# A nanobody against Buchnera PheA

A phenylalanine on a helix, with loop residues and charged side chains nearby, marks this site on the bifunctional chorismate mutase/prephenate dehydratase (PheA) of Buchnera aphidicola subsp. Baizongia pistaciae.

Target sequence: MTLKNALLAFRNAINILDKNLINLLAKRKQLSLNIAHTKVKNNYPVRDIEREQMLLKNLTILGEKHFLNKKYIESLFSIILEDSVLTQKKWIKKYNLNKYKLEKISFLGSFGSYSHLAAQKYAKKHSKILTDKIYKNFSDVITSVEQQQSTYAILPIENQSSGLIIEVYKLLQKTPLFIIGNIYIHANHCLLAKKYTPILKIQKIYSHIQPFKQCSKFISLFPNWKLSNTTSTSEAIQHVAKENDNTIAALGNESYGELNKLEVIAKNISNKRNNITQFIILAQKKTYITNKKTHLKTIILISKKNENCEKIIRNILHKNKITLLKLKYYVTSKVLLEKIFFIEIENIYCIKHILKQFTIEIKCIKILGCF

Starting nanobody: QVQLVESGGGVVQPGRSLRLSCAASGFTFDDYYMGWYRQAPGKQRELVASIRSEGDYTMYAFSVKGRFTISRDNSKNTMYLQMNSLKPEDTAVYYCARGHHVNDEYNFDVWGQGTQVTVSS

Here is the predicted structure of the unmutated complex.
């Protein structure tokens, strides 16, 4: 009877303690939601492995002071931390969905274009849901962000096969917008035809002239093929998809082929390795810098008339121990021998000093972004 | 008011030459890729030649390479197409267009009214 009463009392005390434990876990979960809100406002990642490892270490030390097994505490708080990460990810996803009504990304092209793929890749990389806004020219894409009709613009600046997108560089000189990121898209040409088309049955290929040149080695393996020029690779793909003809194919991008229900007959058929297009993201506001010491990139635009300008730029960067990540240029005037340099560097902490060293023979310096 | 106006079309005998002009107005001409297209009766509009904004890069359809020369004079806001050794298959309405060229995709937003070129004996 006394032992039975003592056992009942202990079980009742445990029930009270268990209720308190549940209340503390609920309060901890609410704090995780408040942390998610702060992380979204400052663009911080959800998972912080170093923070989580340090927290587990401190909790095991605290637990040992209260006679709790280290392995027990590690297991318990690992479960709690994983639930916290999941809770924050779900909240951020819901927050981004609500923001979707307010944020738009502008680009040139069409659904299924490389610009569209770049926009999707940017949204996915940054856990964003963005409304696509398609424009007919680069100027309107940029203006849409300048006038706050869209939050972001995405624009190509270079393709490895065709070089610099000079029209975009000229707009970058004029716009007050900032570059806040990069996206790289592989522009691999594919041979595309209706499903179940044998390659030996193909007689006629549709594409723009540039893919024909870029795939000339592959095409030479089939000397009986007739080549028909189209205004774009998308037009070629649409034509082949529309016709009920198993003797025709298109050269174009895989994504457009899939949208038009075509099958990839051959892949990676370009004469050179993967053709990469670099896209930049423009916005009105600079990227928030989280005090990461070694991964900052600064993009600078410099105009100069000197034949030795590249050497001068390289020497100044070398003297100041600044890593040059990328240097490209285009000629703005053949008569005046004027060049515009697009420069990507690491470590901007001495930028004012570097700008002073660039003043000799430099017409214009513009910082396009740090991200 | 953005506008493109073609001129220089006509009727010529095979083997002769014509020079087409495209006068541009209402926009910054040297910010754009320019192109010549043609459309023969019953056929789709096809690219004939294109030229980059600086005039330093040109592309031609296989059917006209070596016979046609595209050029531009940014100081006069004018693009040209010199058509030599004309063939009956060059008979078409020729259109001037402005736009951009990215990833083997042309995005043209303004077109001219067209000028007729007829090559017949």

All structures and effects are computed rather than measured, with each effect reflecting how a structure prediction rates the interface. Numbering is sequential along each chain, not an antibody scheme. Every mutation is in the nanobody, and each mutant is compared with its parent, the best design so far.

## The CDR1 contact

What does changing aspartate 30 to glutamate do?

Prediction: The mutant is probably a weaker binder, so the parent stays. Either residue hydrogen bonds to target Lys170 through the backbone, which needs no longer side chain. The contacts do not explain the likely decline.

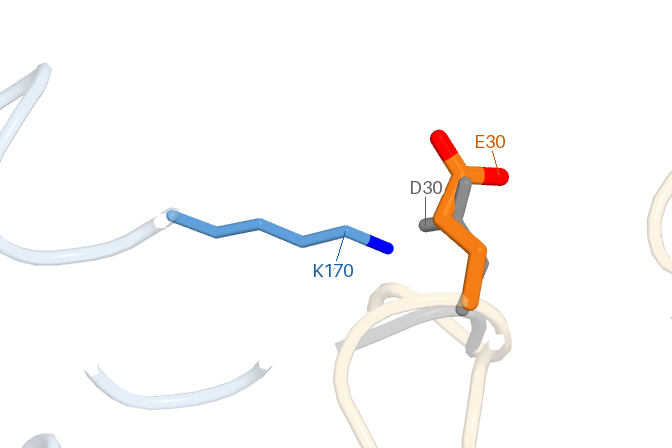
Aspartate 30 to glutamate beside target Lys170, with the old side chain gray, the new one orange and target residues blue. These views use one predicted model apiece and draw its polar contacts as dashes; some don't hold up in repeat predictions, and the text doesn't count them.

## The middle of CDR3

How does changing asparagine 103 to serine affect binding?

Prediction: Predicted affinity decreases. Asn103 lies against target Tyr114 and Thr277 and hydrogen bonds to Asn159 and Thr277. The shorter serine only grazes these residues, so the lost amide bonds may account for the cost.

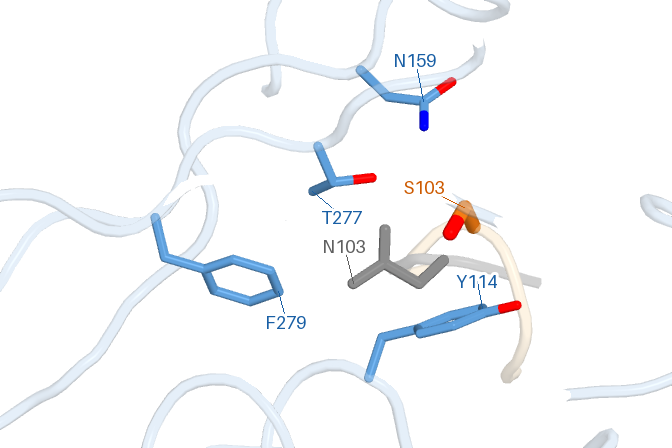
Asparagine 103 to serine, with target Tyr114, Asn159 and Thr277.

What about asparagine 103 to glycine?

Prediction: This mutant is predicted to bind slightly better and becomes the parent. Glycine also gives up the amide bonds, while neighboring binder Asp104 settles against target Tyr114 and Thr233. Since serine is small too, glycine's backbone freedom is a likelier explanation than size.

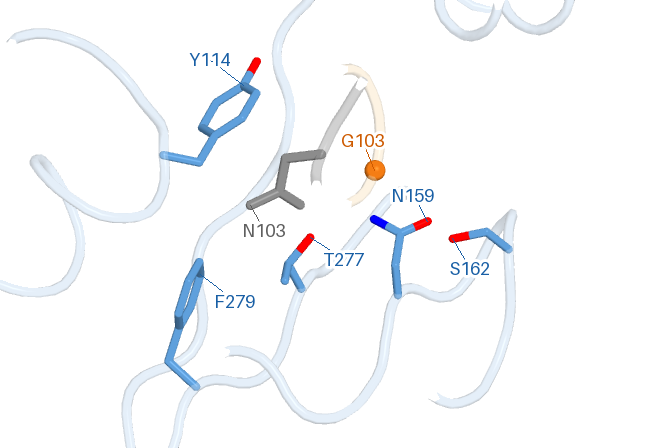
Asparagine 103 to glycine, with target Tyr114, Asn159 and Ser162.

What follows from changing glycine 103 to leucine?

Prediction: A weaker binder is expected, and glycine stays. Leucine reaches target Tyr114, Thr277 and Phe279, but CDR2 loses contacts, including the salt bridge from binder Glu54 to target Lys170. Filling this space may shift the rest of the nanobody.

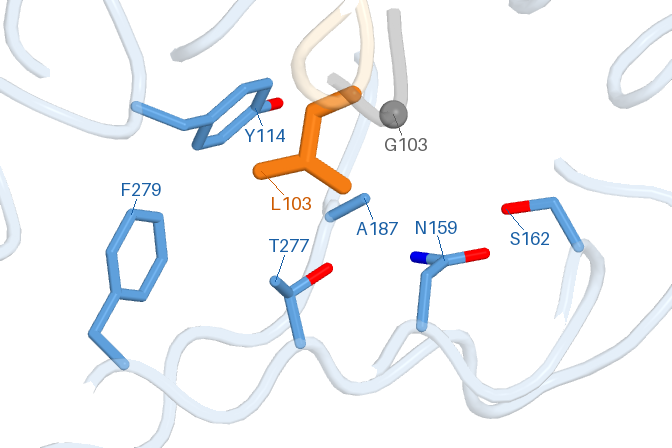
Glycine 103 to leucine, with target Tyr114, Thr277 and Phe279.

## The flanks of CDR3 and the edge of CDR2

Does changing asparagine 107 to tyrosine alter binding?

Prediction: Predicted affinity is about the same, so the parent stays. The ring keeps asparagine's contact with target Leu108 and adds Gly109. Elsewhere, gains in CDR1 may offset losses in CDR2.

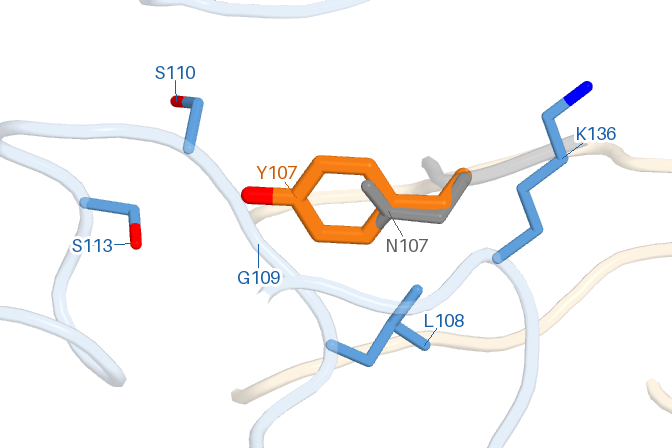
Asparagine 107 to tyrosine, with target Leu108 and Gly109.

How does histidine 101 to valine fare?

Prediction: The mutant is expected to be a stronger binder, and Val101 is carried forward. Histidine rests against target His208, whereas valine only brushes target Ile165, and some contacts elsewhere disappear. The contacts offer no clear reason, though a branched side chain might help shape the loop.

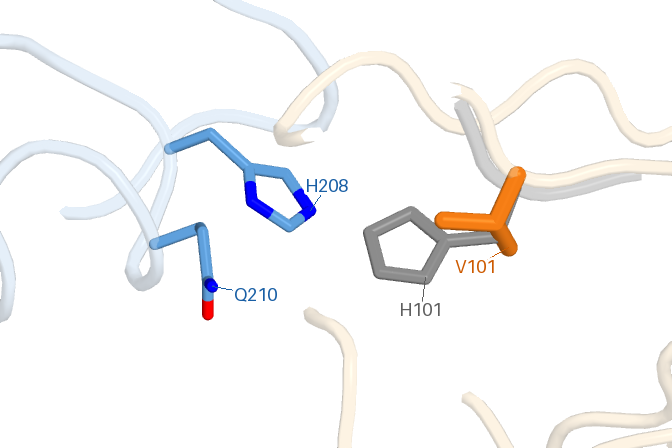
Histidine 101 to valine, with target His208 and Gln210.

What is the effect of histidine 100 to isoleucine?

Prediction: Predicted affinity decreases sharply, and histidine stays. His100 sits against target Leu108, Asn137 and Phe138 and hydrogen bonds to the Phe138 backbone. Isoleucine's side chain cannot form that bond, and the mutant has no reliable modelled position on the target.

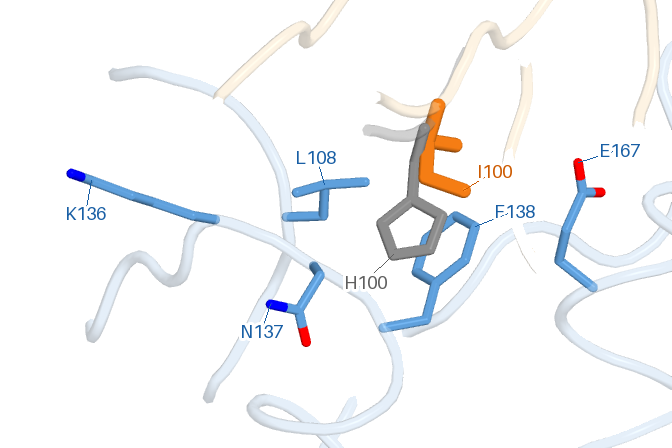
Histidine 100 to isoleucine, with target Leu108, Asn137 and Phe138.

What happens when methionine 59 to aspartate is paired with histidine 100 to tyrosine?

Prediction: The pair is predicted to bind worse, and neither mutation is kept. In CDR2, Met59 touches target Gln210 and Lys213, and aspartate adds a hydrogen bond to the first and a salt bridge to the second. Tyr100 keeps histidine's neighbors and adds target Glu167, but lacks the bond to the Phe138 backbone. This mutant cannot separate the two effects.

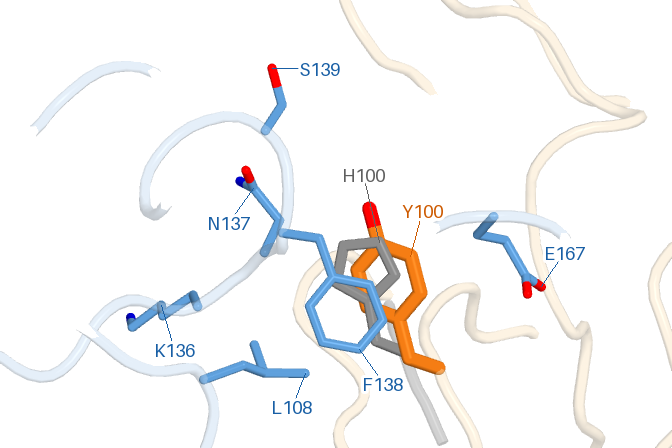
Histidine 100 to tyrosine, with target Leu108, Phe138 and Glu167.

What does asparagine 107 to tryptophan do?

Prediction: Predicted affinity increases, making this mutant the parent. Asparagine meets only target Leu108, while tryptophan spreads across Leu108, Gly109, Ser110 and Ser113. Its broad indole plausibly covers this target loop more fully than either asparagine or tyrosine can.

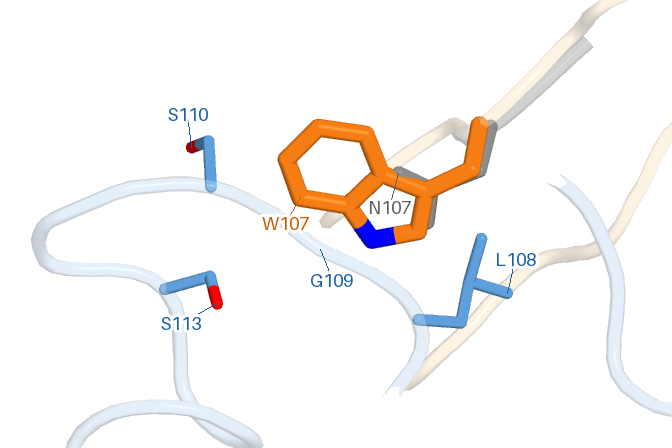
Asparagine 107 to tryptophan, with target Leu108, Gly109, Ser110 and Ser113.

How do glutamate 105 to histidine and tryptophan 107 to tyrosine fare together?

Prediction: A much weaker binder is expected, so both are discarded. In the parent, Glu105 lies against target Ser113 and Tyr114 and hydrogen bonds to the Tyr114 backbone, while Trp107 covers the adjoining loop. The mutant cannot be placed with confidence, and neither mutation can be blamed alone.

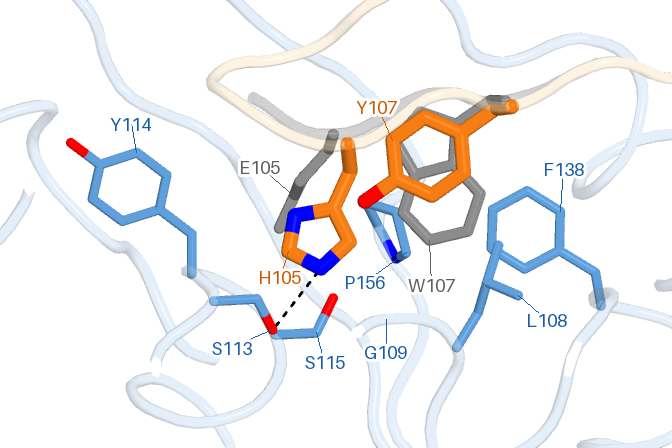
Glutamate 105 to histidine and tryptophan 107 to tyrosine near target Leu108, Ser113 and Tyr114, with the parent laid onto the new pose.

What does histidine 100 to tyrosine do by itself?

Prediction: The mutant is predicted to bind far worse and is dropped. Here tyrosine retains histidine's contacts, even the bond to the target Phe138 backbone, so local contacts do not explain the result. The larger ring may displace the nanobody, since binder Asp31 loses its salt bridge to target Lys174 and approaches the like charge of target Glu167.

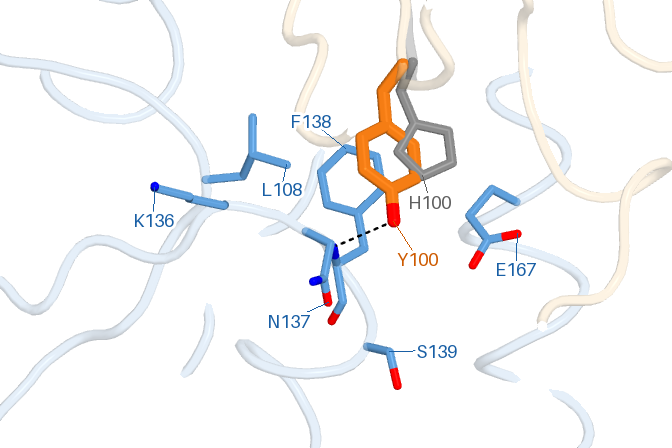
Histidine 100 to tyrosine near target Phe138 and Glu167, with the parent laid onto the new pose.

## The tip of CDR2

What results from serine 53 to tyrosine together with glutamate 54 to tyrosine?

Prediction: Predicted affinity decreases, and the parent stays. Ser53 touches target Glu167, while Glu54 touches target Ile166 and pairs with Lys170. The tyrosines instead hydrogen bond to the target backbone at Leu164 and Val331, and binder Asp31 loses its salt bridge too. Lost charge pairing may outweigh the new bonds, though each mutation's share is unknown.

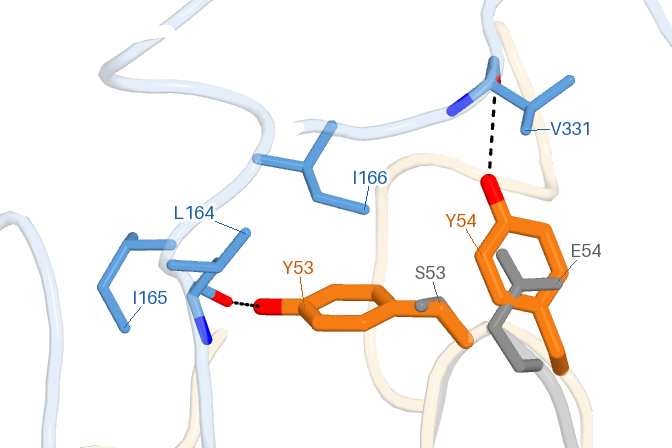
Serine 53 to tyrosine and glutamate 54 to tyrosine near target Leu164, Ile166 and Val331, with the parent laid onto the new pose.

## CDR3 along the target backbone

How does glutamate 105 to valine affect binding?

Prediction: The mutant is expected to be a far weaker binder and is not kept. No dependable pose emerges. Valine's short, nonpolar side chain cannot replace glutamate's hydrogen bond to the target Tyr114 backbone, which suggests that this bond anchors CDR3.

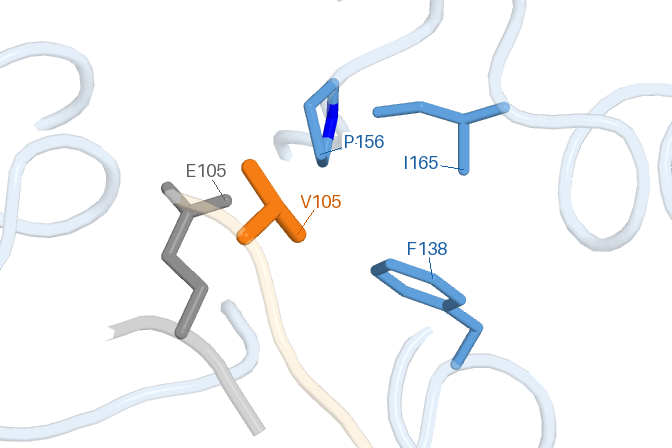
Glutamate 105 to valine near target Phe138, Pro156 and Ile165, with the parent laid onto the new pose.

What does histidine 100 to isoleucine do in the parent carrying Trp107?

Prediction: Predicted affinity again decreases steeply, and histidine stays. The mutant's placement is once more uncertain. Trp107 apparently cannot make up for losing histidine's fit against target Phe138.

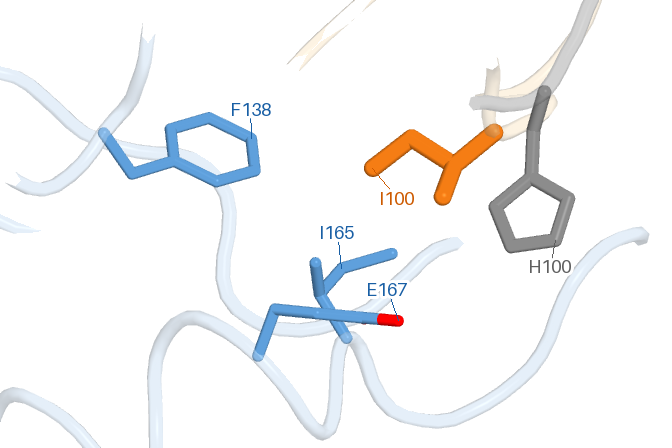
Histidine 100 to isoleucine near target Phe138, Ile165 and Glu167, with the parent laid onto the new pose.

## The whole interface

The best design combines histidine 101 to valine, asparagine 103 to glycine and asparagine 107 to tryptophan. It is predicted to bind far better than the start, with moderate confidence in the modelled interface.

Final sequence: QVQLVESGGGVVQPGRSLRLSCAASGFTFDDYYMGWYRQAPGKQRELVASIRSEGDYTMYAFSVKGRFTISRDNSKNTMYLQMNSLKPEDTAVYYCARGHVVGDEYWFDVWGQGTQVTVSS

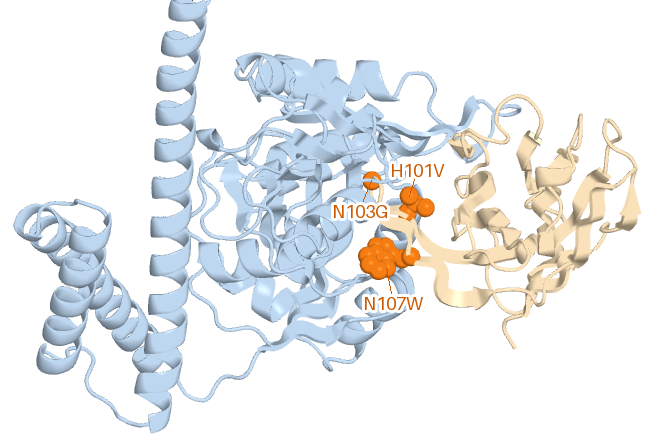
The final complex, with the target pale blue, the binder pale orange and side chains that differ from the start as orange spheres.

The predictions favor a CDR3 with two polar side chains bonded to the target backbone: His100 at target Phe138 and Glu105 at target Tyr114. They also favor a broad tryptophan at binder position 107, over the target loop from Leu108 to Ser113, along with valine at 101 and, slightly, glycine at 103. Outside CDR3, the favored design keeps acidic Asp31 and Glu54 opposite target Lys174 and Lys170.

The predictions argue against isoleucine or tyrosine at 100, valine at 105, serine or leucine at 103, and paired tyrosines at 53 and 54. Extra contact at one position is a poor guide to predicted affinity unless the rest of the interface is checked too.